# Substitutions in a minibinder against a bacterial deaminase-reductase domain

The starting design was a helical minibinder of 70 residues, modelled against a Bacilli protein containing a bacterial bifunctional deaminase-reductase C-terminal domain.

Target sequence: MNKPYRVICHMGMSIDGRVAGAFLGSQQFGPYGKAYEETLQAYASDNWICGRVTFEEHITFGNKADLSAYPEEAIPGEDYLHPAAFSSYAIAVDPEGKLGWQTNVIGDEYPERKGDHIVAILSEAVSDRHLAHLREIGVSYLFAGESKPLSMKVALDKLHKHFGIETFMLLGGGFVNGAFASEGLVDEISLIIAPLVEGVSNSVSLFEYGNSLDQSIRQFRLDKFERIGPDGIRLTYLSNRDA

Starting binder: MTSDELFEELKRFVEENPEIFERYLRTGKAGLFVEEVVKFGRRNFSKEVSHFMVRAVAEELLEYLIRLAS

The binder sat mainly on its third and fourth helices. In helix 3, Val34, Glu35 and Val38 gathered around target Phe61, while Lys39, Arg42 and Arg43 faced an acidic target loop spanning Asp108 to Glu112. In helix 4, Phe52 rested against target Leu24, Phe29 and His58.

All structures and binding effects described here were computed, not measured in a laboratory. Each mutant was made from and compared with the template, the best design up to that point.

## Glutamine in place of Arg42

With glutamine in place of Arg42 in helix 3, predicted binding was far weaker. The arginine had lain against target Pro111 and formed a salt bridge with Glu112. The mutant could not be placed reliably, suggesting that a neutral amide was a poor substitute for that charge pair.

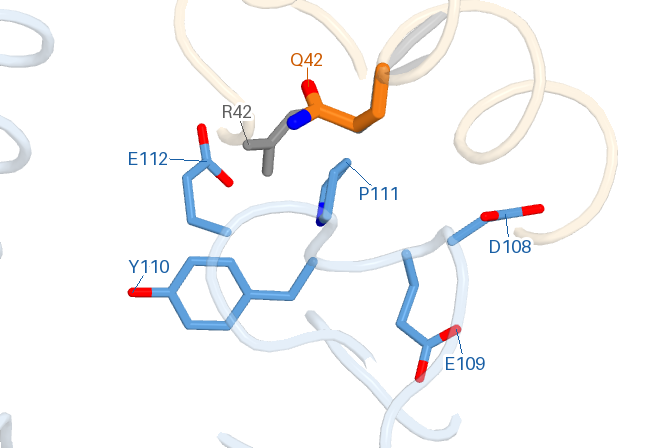
Glutamine (orange) in place of binder Arg42 (gray), overlaid on the template's pose, with target Asp108 to Glu112 in blue. Dashes in these pictures mark polar contacts in a single prediction; some don't hold up in repeat predictions, and the text doesn't count them.

## Serine in place of Leu32, threonine of Phe52, asparagine of Met53

A mutant with serine in place of Leu32, threonine in place of Phe52 and asparagine in place of Met53 came out far behind in the prediction, with no dependable pose. Leu32 had only grazed target Asn63, whereas Phe52 had covered target Leu24 and Phe29, and Met53 had met target Gln27. Losing nonpolar bulk from helix 4 was a plausible cause, though no substitution was isolated.

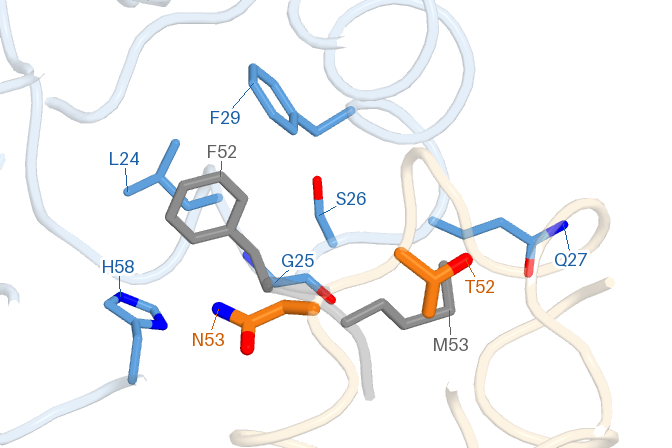
Binder Thr52 and Asn53 overlaid on the template's pose, with target Leu24, Gln27, Phe29 and His58.

## Methionine in place of Gly31, arginine of Lys39, phenylalanine of Arg55

Methionine in place of Gly31, arginine in place of Lys39 and phenylalanine in place of Arg55 were together expected to reduce affinity. Gly31 had skimmed target Phe61 and Asn63, Lys39 had met the acidic loop, and Arg55 had leaned on target Glu57 and His58. The mutant's placement was uncertain, so its contacts could not explain the loss.

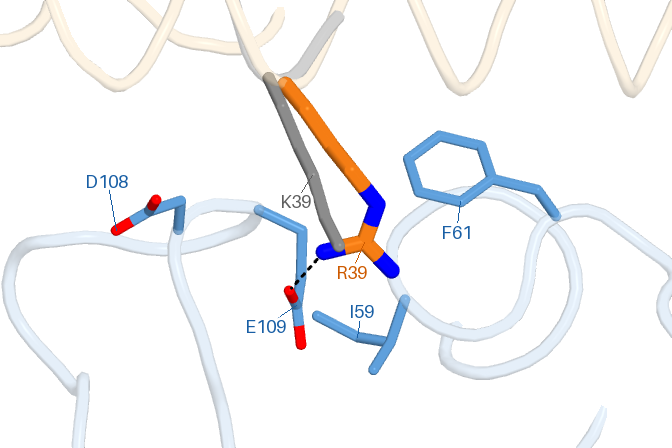
Arginine in place of binder Lys39, with target Ile59, Phe61, Asp108 and Glu109.

## Leucine in place of Arg43, arginine of Met53, methionine of Arg55

Combining leucine in place of Arg43, arginine in place of Met53 and methionine in place of Arg55 was predicted to be severely damaging. No convincing complex emerged. Leucine could not reproduce Arg43's salt bridge to target Asp108, although the helix 4 changes beside target Gln27, Glu57 and His58 may also have mattered.

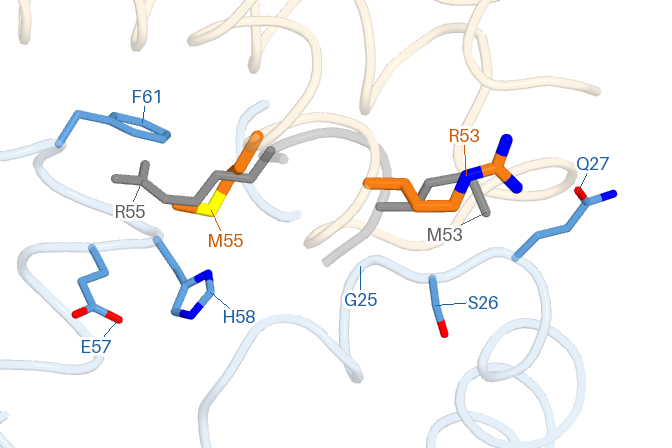
Binder substitutions Arg53 and Met55, with target Gln27, Glu57, His58 and Phe61.

## Alanine in place of Gly31

Alanine in place of Gly31 was expected to hurt binding, and the starting design remained the template. This helix 3 glycine had only brushed target Phe61 and Asn63. Perhaps even a methyl group crowded that spot, but the mutant's pose was too uncertain to tell.

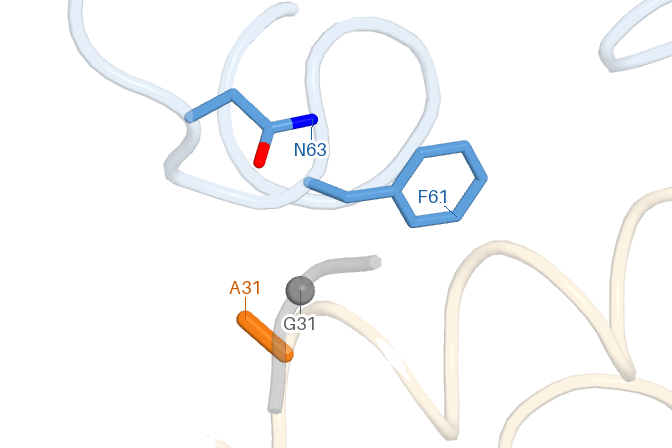
Alanine in place of binder Gly31, with target Phe61 and Asn63.

## Valine in place of Arg55

Valine in place of Arg55 in helix 4 came out ahead in the prediction and was carried forward. The arginine had pressed against target Glu57 and His58, while valine made only glancing contact with them and Phe61. Elsewhere, binder Phe52 gained packing against target Gly33 and Tyr36, and the backbone of binder Ser46 hydrogen-bonded to target Lys34. The shorter side chain may have let the helix settle more snugly.

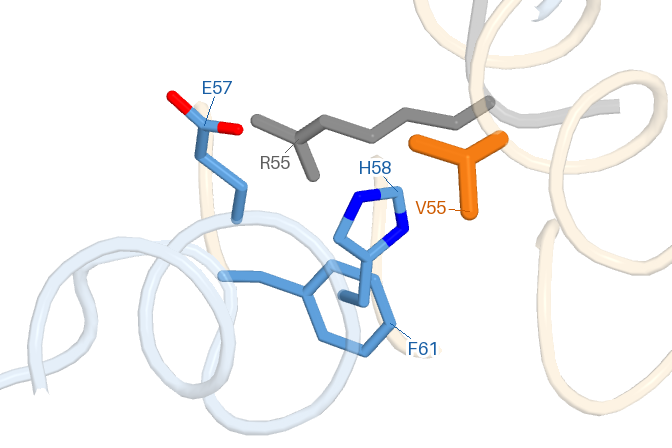
Valine in place of binder Arg55, with target Glu57, His58 and Phe61.

## Isoleucine in place of Arg42, tyrosine of His51, tryptophan of Phe52

With isoleucine in place of Arg42, tyrosine in place of His51 and tryptophan in place of Phe52, predicted binding was far weaker than the new template's, and the pose was unresolved. Isoleucine removed the charge paired with target Glu112. In helix 4, larger rings replaced both His51, which had hydrogen-bonded to the target backbone, and the well-packed Phe52. Their separate effects remained unknown.

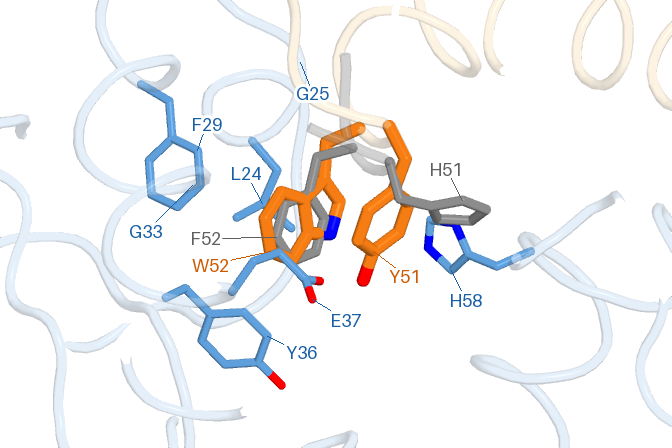
Binder substitutions Tyr51 and Trp52, with target Leu24, Phe29, Tyr36, Glu37 and His58.

## Glutamine in place of Leu32, tyrosine of Arg42, isoleucine of Val49

Glutamine in place of Leu32, tyrosine in place of Arg42 and isoleucine in place of Val49 were jointly expected to reduce affinity. Gln32 kept a backbone hydrogen bond to target Asn63, and Ile49, in a loop, made no lasting contact. Tyr42 lay against target Tyr110 and Pro111 but offered Glu112 a hydrogen bond instead of a salt bridge. That exchange may have contributed, as may the loss of binder Ser46's hydrogen bond.

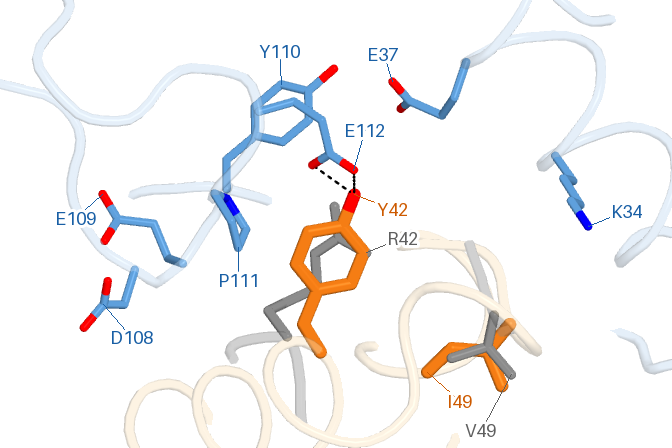
Binder substitutions Tyr42 and Ile49, with target Lys34, Glu37 and Asp108 to Glu112.

## Asparagine in place of Lys39

Asparagine in place of Lys39 in helix 3 was predicted to be highly damaging and left no trustworthy pose. The lysine had stretched along target Asp108 and Glu109. Short, neutral asparagine probably lacked the reach and charge suited to these acidic residues.

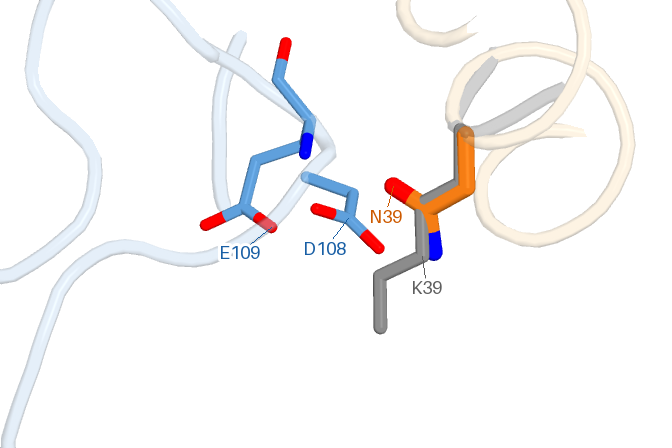
Asparagine in place of binder Lys39, overlaid on the template's pose, with target Asp108 and Glu109.

## Glutamate in place of Lys39, lysine of Arg43, aspartate of His51

The mutant carrying glutamate in place of Lys39, lysine in place of Arg43 and aspartate in place of His51 fell far behind in the prediction and could not be positioned with confidence. Lysine preserved the charge facing target Asp108, but the other substitutions put acids near target Asp108, Glu109 and Glu37, making repulsion a likely contributor.

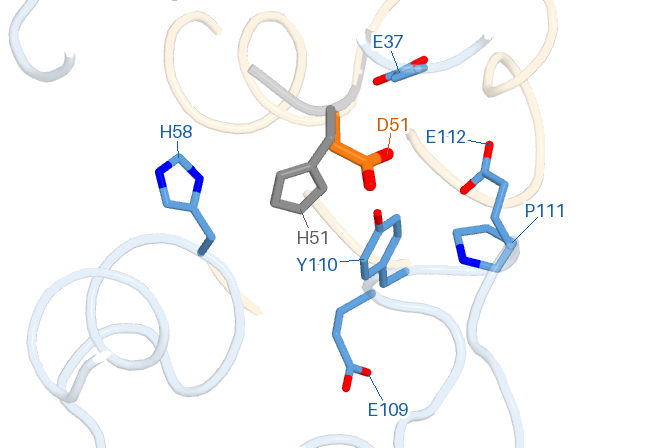
Aspartate in place of binder His51, overlaid on the template's pose, with target Glu37, His58 and Glu109.

## Arginine in place of Ser3

Arginine in place of Ser3 in helix 1 was expected to enhance affinity and joined Val55 in the template. Serine had hydrogen-bonded to target Gln27 through both side chain and backbone. Arginine kept the backbone bond, lay along target Ser26 and Gln27, and hydrogen-bonded to the backbone of Gly25. Its longer reach apparently outweighed the loss of binder Met53's packing against target Gln27.

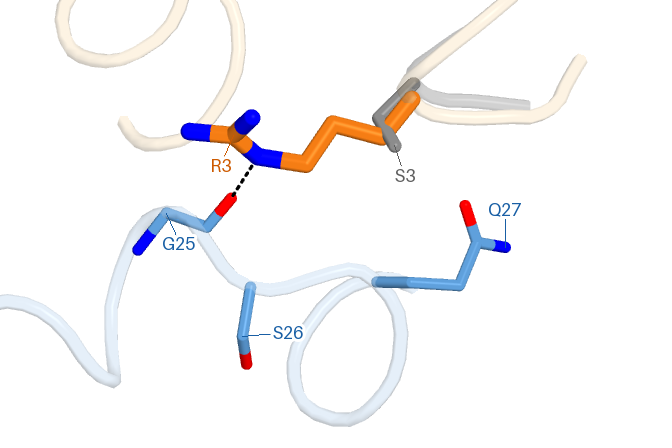
Arginine in place of binder Ser3, with target Gly25, Ser26 and Gln27.

## Glutamate in place of His51

Predicted binding was weaker with glutamate in place of His51 in helix 4. The histidine had nestled against target His58 and Tyr110 and hydrogen-bonded to target Glu37 and the backbones of His58 and Glu109. Glutamate gave up these contacts and sat close to Glu37, where the like charges probably repelled.

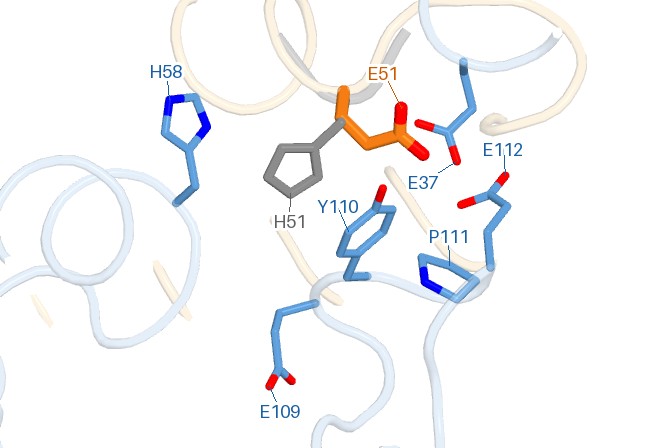
Glutamate in place of binder His51, with target Glu37, His58, Glu109 and Tyr110.

## Arginine in place of Ser46, aspartate of Met53, tyrosine of Ala56

Together, arginine in place of Ser46, aspartate in place of Met53 and tyrosine in place of Ala56 were expected to hurt binding greatly. Ser46's backbone had bonded to target Lys34, while in helix 4 Met53 had skirted target Leu24 to Gln27 and Ala56 had fitted against target Gly25. Added charge or bulk may have spoiled that fit, but no reliable pose was available to show it.

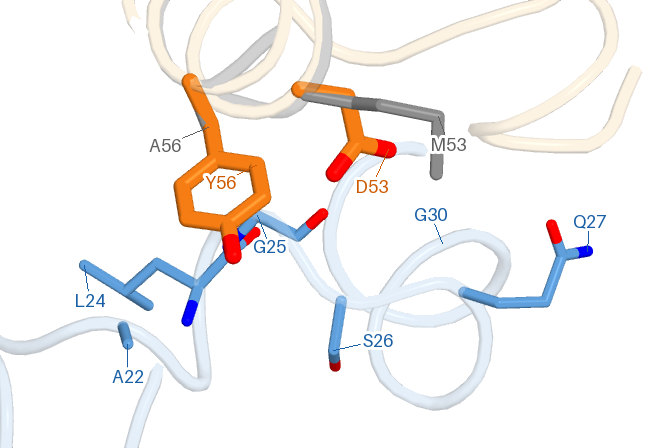
Binder Asp53 and Tyr56 overlaid on the template's pose, with target Ala22, Leu24 to Gln27 and Gly30.

## Tyrosine in place of Phe52

Tyrosine in place of Phe52 came out behind in the prediction. The new ring touched target Leu24 and His58 but lost Phe29, Gly33 and Tyr36, and binder Arg3, Ser46 and Ser50 also lost contacts. The polar hydroxyl probably suited this largely nonpolar patch poorly.

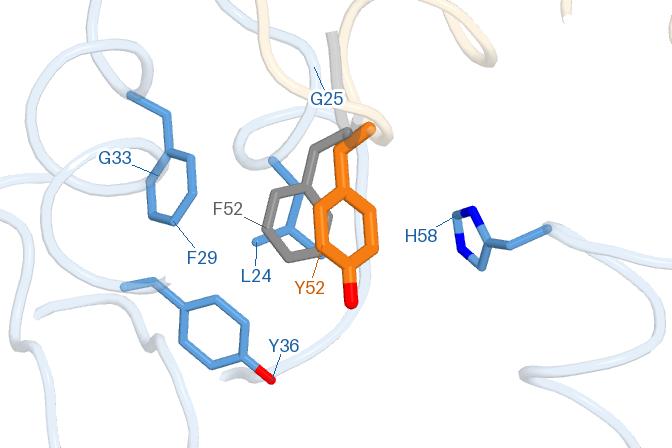
Tyrosine in place of binder Phe52, with target Leu24, Phe29, Gly33, Tyr36 and His58.

## Tyrosine in place of Phe13, arginine of His51, tryptophan of Phe52

Tyrosine in place of Phe13, arginine in place of His51 and tryptophan in place of Phe52 were predicted to be advantageous as a set, and all were kept. Position 13, in helix 1, made no steady target contact before or after. Arg51 traded histidine's hydrogen bonds for a salt bridge with target Glu37, and Trp52 retained phenylalanine's partners while adding target His58.

Binder Met53 regained target Gln27, although Arg3 lost target Ser26 and Ser46 lost target Lys34. Charge pairing and a broader ring plausibly helped, but no substitution could be credited alone.

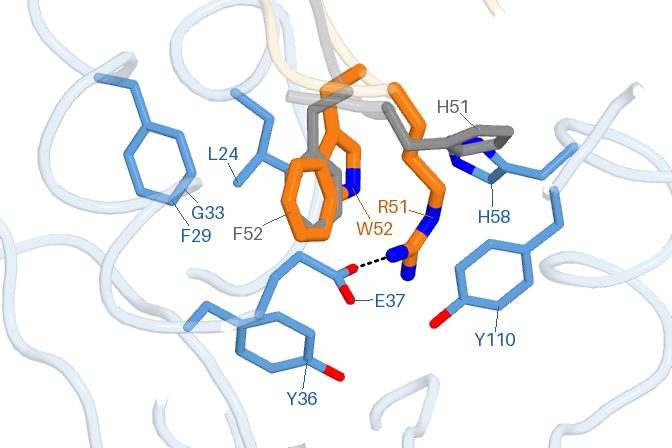
Binder substitutions Arg51 and Trp52, with target Leu24, Phe29, Tyr36, Glu37 and His58.

## The resulting design

That last mutant was the best overall. It differed from the start by Arg3, Tyr13, Arg51, Trp52 and Val55, and its predicted binding was far stronger, with a confidently modelled interface.

Final binder: MTRDELFEELKRYVEENPEIFERYLRTGKAGLFVEEVVKFGRRNFSKEVSRWMVVAVAEELLEYLIRLAS

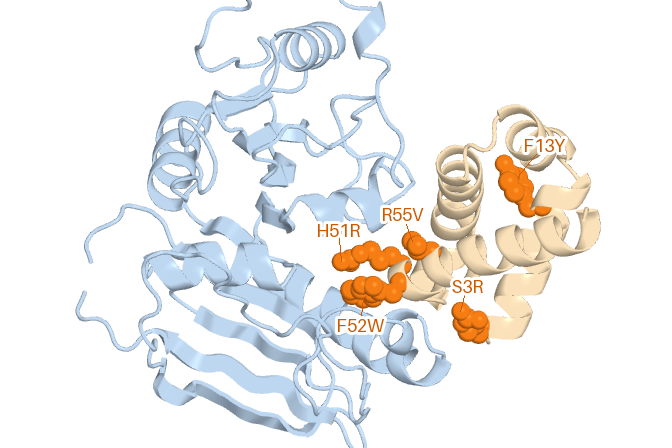
The final complex, with the target pale blue, the binder pale orange and side chains that differ from the start as orange spheres.

## What this target wanted from a binder

On binder helix 3, the predictions favored long, positive side chains at 39, 42 and 43, facing the target's acidic loop. The evidence was clearest for Lys39 and Arg42. Binder Val34, Glu35 and Val38 supplied the packing against target Phe61 but were never varied.

On helix 4, they favored phenylalanine or tryptophan at 52 and compact valine at 55, with histidine or arginine at 51. Tryptophan came out ahead only alongside Arg51 and Tyr13, with Arg42 intact. On helix 1, arginine at 3 usefully reached the target backbone.

The changes to avoid, by these predictions, were neutral residues at binder positions 39 and 42, acids near target Glu37 or the acidic loop, tyrosine or a small polar residue at binder position 52, and added bulk at binder Gly31.